A proline, the second of two in a row, sits in a loop of dihydroneopterin aldolase from Streptococcus halichoeri. That loop, a short helical stretch and neighbouring strands form the target site for a nanobody. Nothing here is measured: the structures are predictions, and every binding outcome is inferred from them.

Target sequence: MDKILLNGCRYYGYHGALKEENVLGQIFVIDLELGLDLTPAGRSDQVEDTVHYGLVYETIQKEVEQTRHQLIEHLAETICQQLFREYALIQTICITIRKENPPIAGHYDSVGIYLERSR

Starting binder: QVQLVESGGGLVQAGGSLRLSCTASGYLSDIRGMAWYRQAPGKERELVAAIPDPEFIKYADSVKGRFTISRDNTKNTVSLQMDSLKPEDTAVYYCNAQRYARGRYGIDEFWGQGTQVTVSS

Predicted starting complex, target first:
């Protein structure tokens, strides 16, 4: 299945199970793969025949910045369902959400989750 | 024992400027982030500006373009330059710092006692 890719989208949010994560906040990094048939847009060269990744970026931004969830698993689920509601062409979503500053002292780039969802 | 000490508050006319400074007394390592909050009488404490990690700065919409947060890592100091001050900026301003908890999962959080900023006009 053809894919639209949004990689390394960075958003400031307050999600987390610790009260301190809800006070200062942190950067969440989101990778997204949107499964749809890109043949119509590839043949027509019309914006209406695809999903506008700029608008997708803004939809995710609102969801991350305007909500507060304890679990990034729930944030990912909510994002997937919002995208399915707003973009009828999307058939599948693969989403990764990472915290670069989790409440764990150590030497790593990030911790996160990966989810797959189908319409 | 870590204590945050704010300075630089005071009375200023609308359109004026103030520079707040906050310095950690004691040992403060493994800093997760630092921020300025404010609280006006009868209102909840709100974020003004934050440095939640070394590469990102967040401002409240109400102060964007007028306030500038900066941090001096060598002195464990965070500063807030406040320009084009308005009467609605009147509040007690609090310094906040967070560090990774040592030897456990968690975050240690520290608050200063606050410094009053009053903008007249």

Numbering runs sequentially along each chain, without an antibody scheme. Initially, the binder's CDR3 surrounds that proline, Pro103, CDR2 lies against target Tyr12, and the framework meets target Val23. Each trial mutates the reference, the best design so far.

## Trial 1: D53I and Y100F

Together, D53I and Y100F are predicted to diminish binding sharply. Binder Tyr100 hydrogen-bonds to target Asn101, and phenylalanine lacks its hydroxyl, while binder Asp53 only grazes the target. The variant cannot be placed reliably, and either mutation could be responsible.

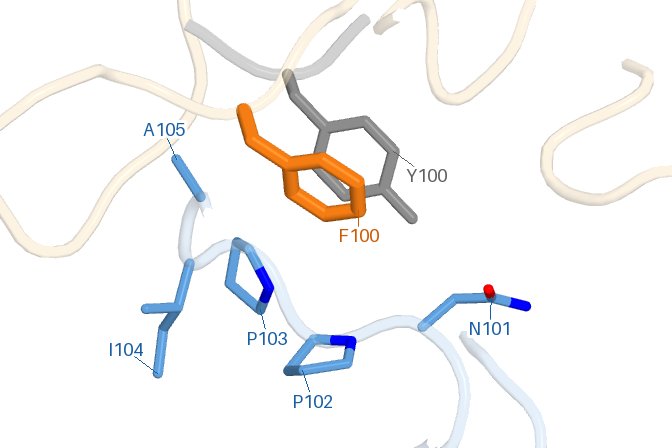
Y100F beside target Asn101 to Ala105, with the old side chain gray, the new one orange and target residues blue. The close-ups each come from a single predicted structure, whose polar contacts are dashed; the description keeps to bonds found in a majority of the models.

## Trial 2: G106L

With G106L, the modelled interaction gets much weaker. Binder Gly106 makes a backbone-to-backbone hydrogen bond with target Pro103, and no dependable complex emerges with leucine. This close approach probably needs glycine's small size or conformational freedom.

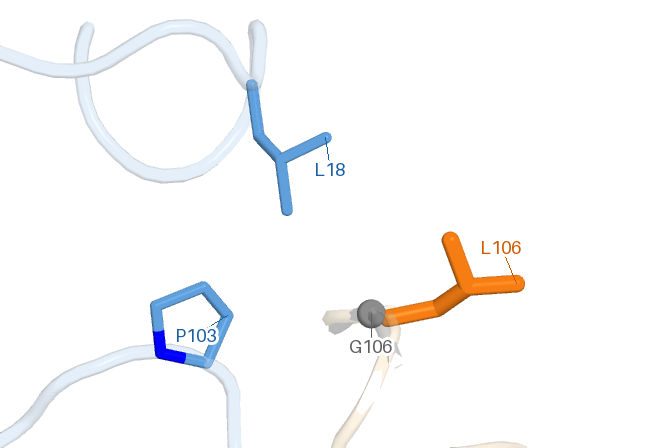
G106L overlaid on the reference pose, near target Leu18 and Pro103.

## Trial 3: Y100E and Y105W

Y100E with Y105W greatly diminishes predicted binding. Both binder tyrosines rest on target Pro103, and Tyr105 also meets Leu18 and Ile104. A charge or a larger ring may suit this nonpolar patch poorly, although the new arrangement is too uncertain to tell.

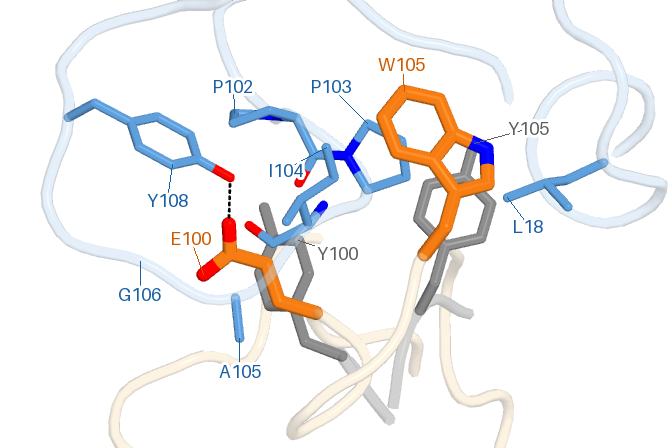
Y100E and Y105W among target Leu18, Pro102 to Gly106 and Tyr108.

## Trial 4: Y100N

Y100N is predicted to boost binding and is carried forward. Binder Asn100 keeps the hydrogen bond to target Asn101, adds one to the Pro102 backbone, and lies against Ile104 as well as Pro103 and Ala105. The shorter amide plausibly lets the loops settle together, since binder Ala101 now bonds backbone to backbone with target Ala105. Elsewhere, binder Tyr37 releases target Val23, and binder Lys58 trades contact with Tyr12 for a hydrogen bond to Tyr14.

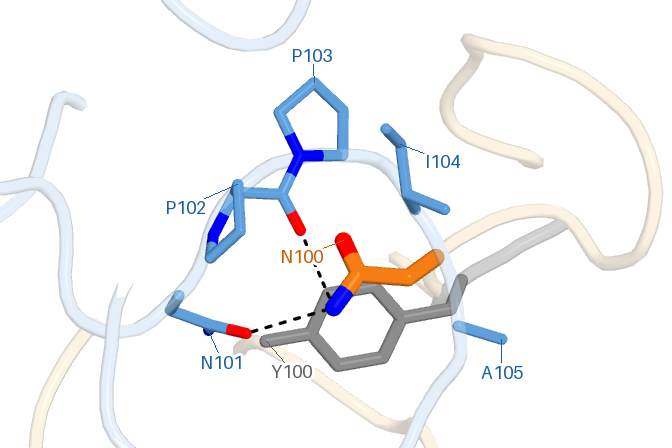
Y100N against the target loop from Asn101 to Ala105.

## Trial 5: D53E and I107T

The modelled interaction becomes far weaker with D53E and I107T. In the reference, binder Asp53 touches target Ile27, and binder Ile107 contacts Leu18, Glu20 and Pro103. Smaller, polar threonine may cover that surface poorly, but there is no trustworthy geometry, and the longer acid could also contribute.

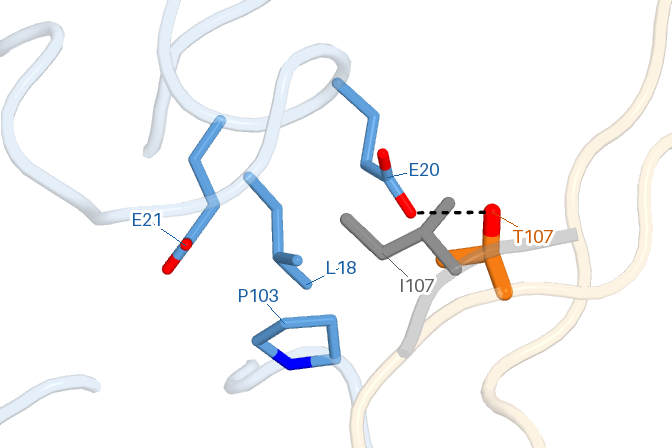
I107T with target Leu18, Glu20, Glu21 and Pro103.

## Trial 6: I107V

I107V is predicted to diminish binding. Valine retains contact with target Glu20 and Pro103 but no longer reaches Leu18, suggesting that isoleucine's extra carbon supplies useful hydrophobic contact.

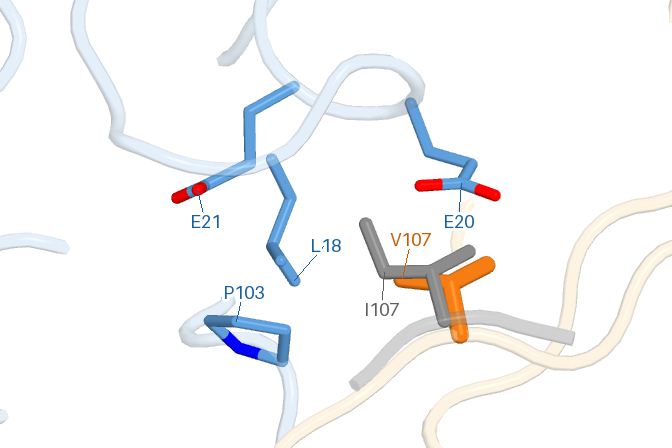
I107V shown near target Leu18, Glu20, Glu21 and Pro103.

## Trial 7: D30W and P54T

With D30W and P54T, the modelled interaction gets stronger, and both join the reference. In the binder's CDR1, Asp30 meets only target Ala105, whereas the broad tryptophan ring spans Ala105, Gly106 and His107, and the residue hydrogen-bonds to the target Gly106 backbone. In CDR2, Pro54 has no persistent partner, but threonine touches and hydrogen-bonds to target Tyr12. Binder Leu47 also picks up target Val23. Both mutations add contacts, so the credit cannot be divided.

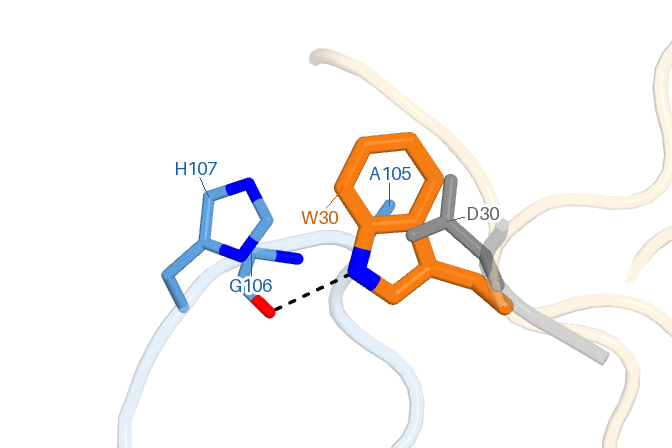
D30W alongside target Ala105, Gly106 and His107.

## Trial 8: R104Y and Y105F

Combining R104Y and Y105F is expected to diminish binding greatly. Binder Arg104 only skims the target loop, while binder Tyr105 rests on Leu18 and Pro103. No reliable complex results, and the earlier contacts do not explain so large a loss.

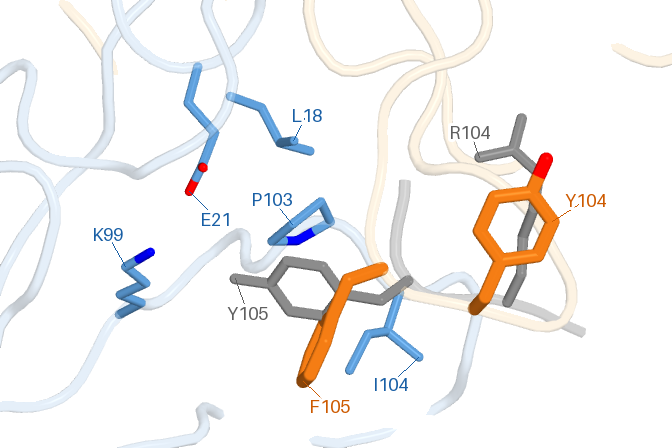
R104Y and Y105F superimposed on the reference pose, with target Leu18, Glu21, Lys99, Pro103 and Ile104.

## Trial 9: P52A and F56H

P52A and F56H together boost predicted binding, and both are kept. Binder position 52 remains marginal to the interface. At binder position 56, histidine gives up phenylalanine's contact with target Ile27 but stays against Tyr12 and hydrogen-bonds to Tyr14. Binder Lys58 gains bonds to the backbone of target Asn22 and Val23. A polar ring seems well matched to these tyrosines, although removing the proline may also help CDR2 adjust.

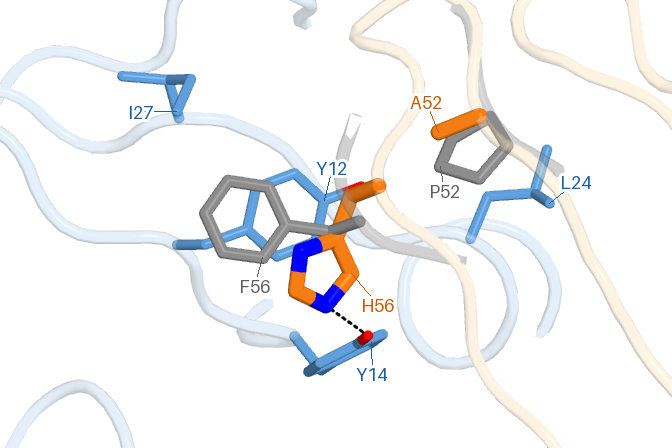
P52A and F56H near target Tyr12, Tyr14, Leu24 and Ile27.

## Trial 10: D53G and R102L

The modelled interaction gets weaker with D53G and R102L. Neither position makes much contact before or after, yet binder Thr54 loses its packing against target Tyr12, and binder His56 its bond to Tyr14. Glycine may loosen CDR2, though an effect of R102L cannot be excluded.

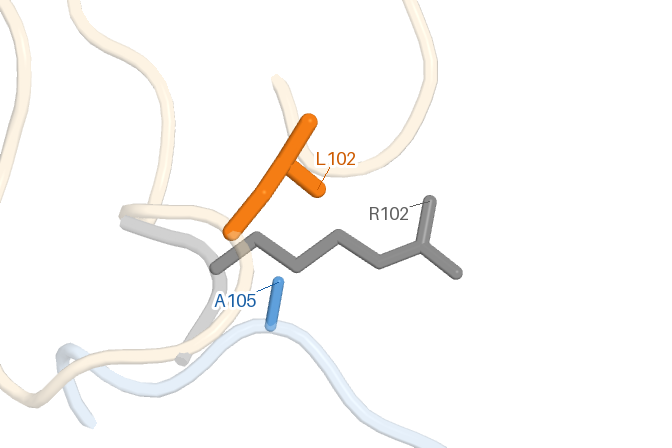
R102L next to target Ala105.

## Trial 11: G33P and Y105R

G33P plus Y105R is predicted to diminish binding steeply. Binder Gly33 lies just within reach of target Leu24, and proline could distort the backbone there. Arginine replaces an aromatic ring with a charge beside target Leu18 and Pro103. Without a credible placement of the variant, both explanations remain tentative.

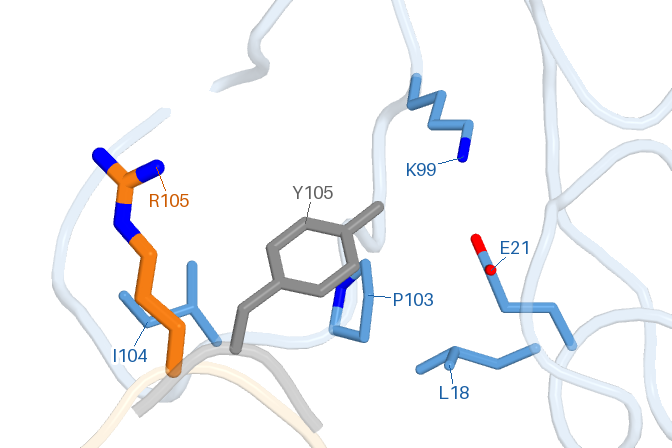
Y105R laid over the reference pose, among target Leu18, Glu21, Lys99, Pro103 and Ile104.

## Trial 12: I51M and N100G

I51M and N100G leave the modelled interaction much weaker. Binder Ile51 merely brushes target Leu24, whereas binder Asn100 bonds to Asn101 and Pro102. Losing the amide is the likelier cause, but it is not tested alone, and the variant's position is unresolved.

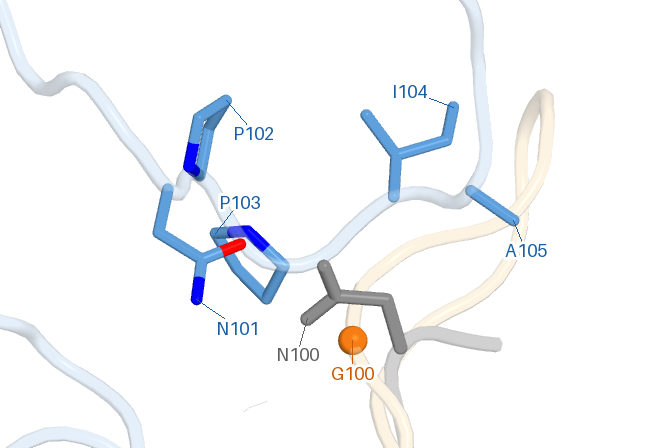
N100G overlaid on the reference pose, beside target Asn101 to Ala105.

## Trial 13: N100L and Y105R

Predicted binding diminishes sharply with N100L and Y105R. Leucine resembles asparagine in size, but its side chain cannot hydrogen-bond to the target loop, and arginine removes the ring resting on target Pro103. No convincing complex shows which matters more.

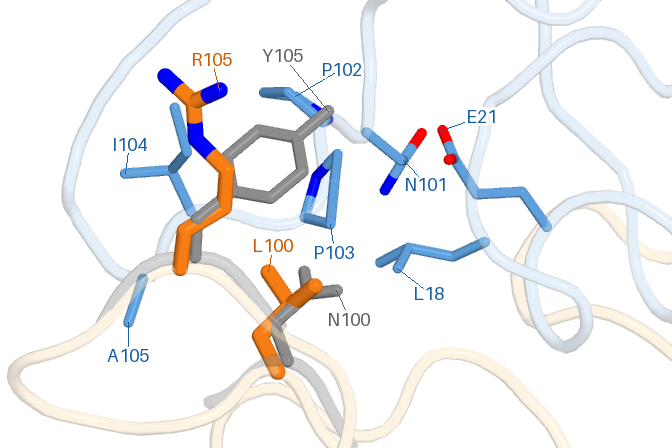
N100L and Y105R with target Leu18, Glu21 and Asn101 to Ala105.

## Trial 14: A52R

A52R makes the modelled interaction far weaker. Unlike alanine, arginine lies firmly against target Tyr12 and Asn101 and bonds to the Gly25 backbone. However, binder Thr54 loses its packing against Tyr12, His56 its bond to Tyr14, and Lys58 its bond to Val23. The long side chain appears to gain its contacts by displacing its neighbours.

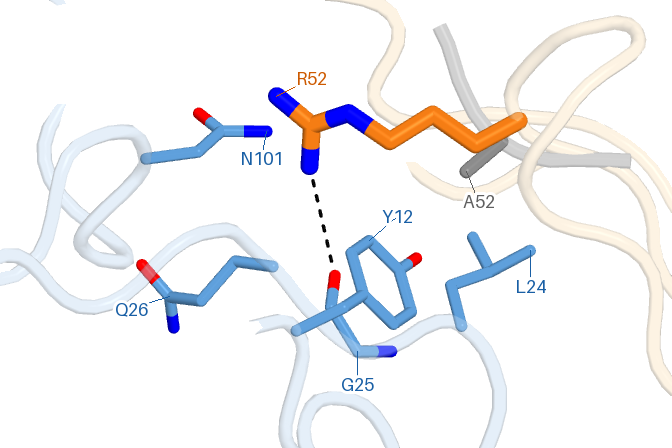
A52R amid target Tyr12, Leu24, Gly25, Gln26 and Asn101.

## Trial 15: A50V and D53L

A50V and D53L are predicted to diminish binding greatly. Binder Val50 makes fuller contact with target Leu24 than alanine does, while binder Leu53 finds no lasting partner. Binder Thr54 no longer presses against target Tyr12, and Lys58 loses its bonds to Asn22 and Val23. Either the added bulk or the loss of aspartate may unsettle CDR2.

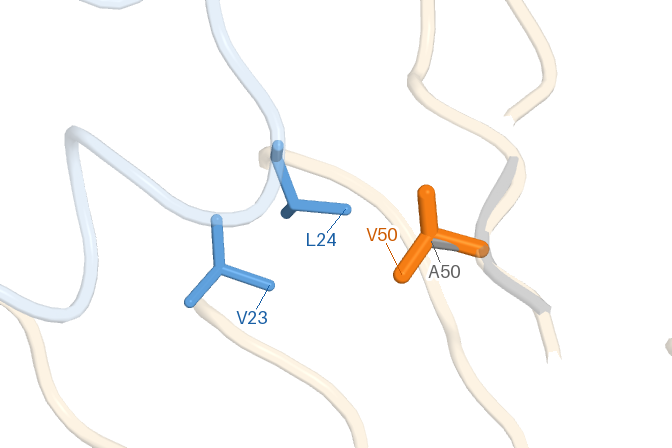
A50V beside target Val23 and Leu24.

## Trial 16: N100G and Y105D

With N100G and Y105D, the modelled interaction gets much weaker. Glycine retains none of the asparagine's contacts, and aspartate leaves target Leu18 and Pro103, only grazing Ala105. The binder shifts: its Arg32 finds target Leu24, Gly25 and Pro103, while its Trp30 comes off the loop. The two replaced residues probably help set the binder's orientation.

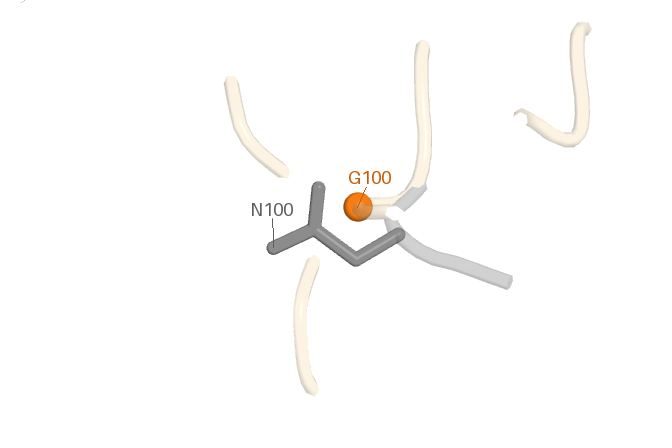
N100G with the reference binder laid onto the new pose, where no target residue is near enough to draw.

## What the target asks of a binder

The best design combines D30W, P52A, P54T, F56H and Y100N. Its interface is modelled with confidence, and its predicted binding is far stronger than that of the starting design.

Final binder: QVQLVESGGGLVQAGGSLRLSCTASGYLSWIRGMAWYRQAPGKERELVAAIADTEHIKYADSVKGRFTISRDNTKNTVSLQMDSLKPEDTAVYYCNAQRNARGRYGIDEFWGQGTQVTVSS

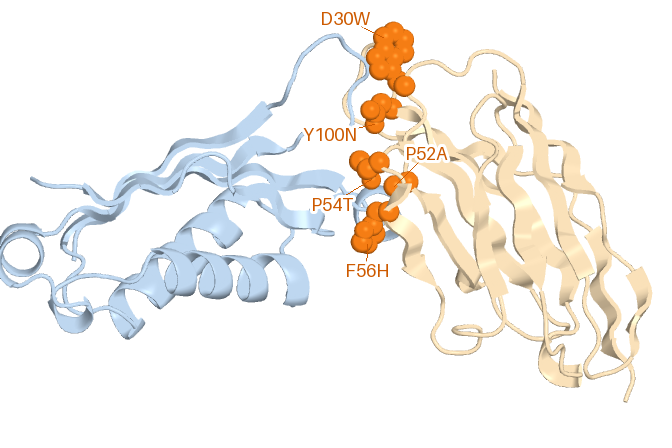
The final complex, with the target pale blue, the binder pale orange and side chains that differ from the start as orange spheres.

Along the target loop from Asn101 to His107, the predictions favor a compact hydrogen-bonding amide at binder position 100, glycine at 106, and an isoleucine at 107 long enough to reach target Leu18. Single mutations support each choice. They also favor a broad aromatic residue at binder position 30 and keeping Tyr105, although that evidence comes only from paired mutations.

Around target Tyr12 and Tyr14, the favored binder residues combine packing with hydrogen bonding: Thr54, His56 and Lys58, the last reaching the backbone of target Asn22 and Val23. Binder position 52 is best kept small, and retaining Asp53 is prudent, though it is never changed alone. The predictions argue against stripping polarity from binder position 100, placing charge at 105, or adding CDR2 bulk that wins a local contact at the expense of neighbouring hydrogen bonds.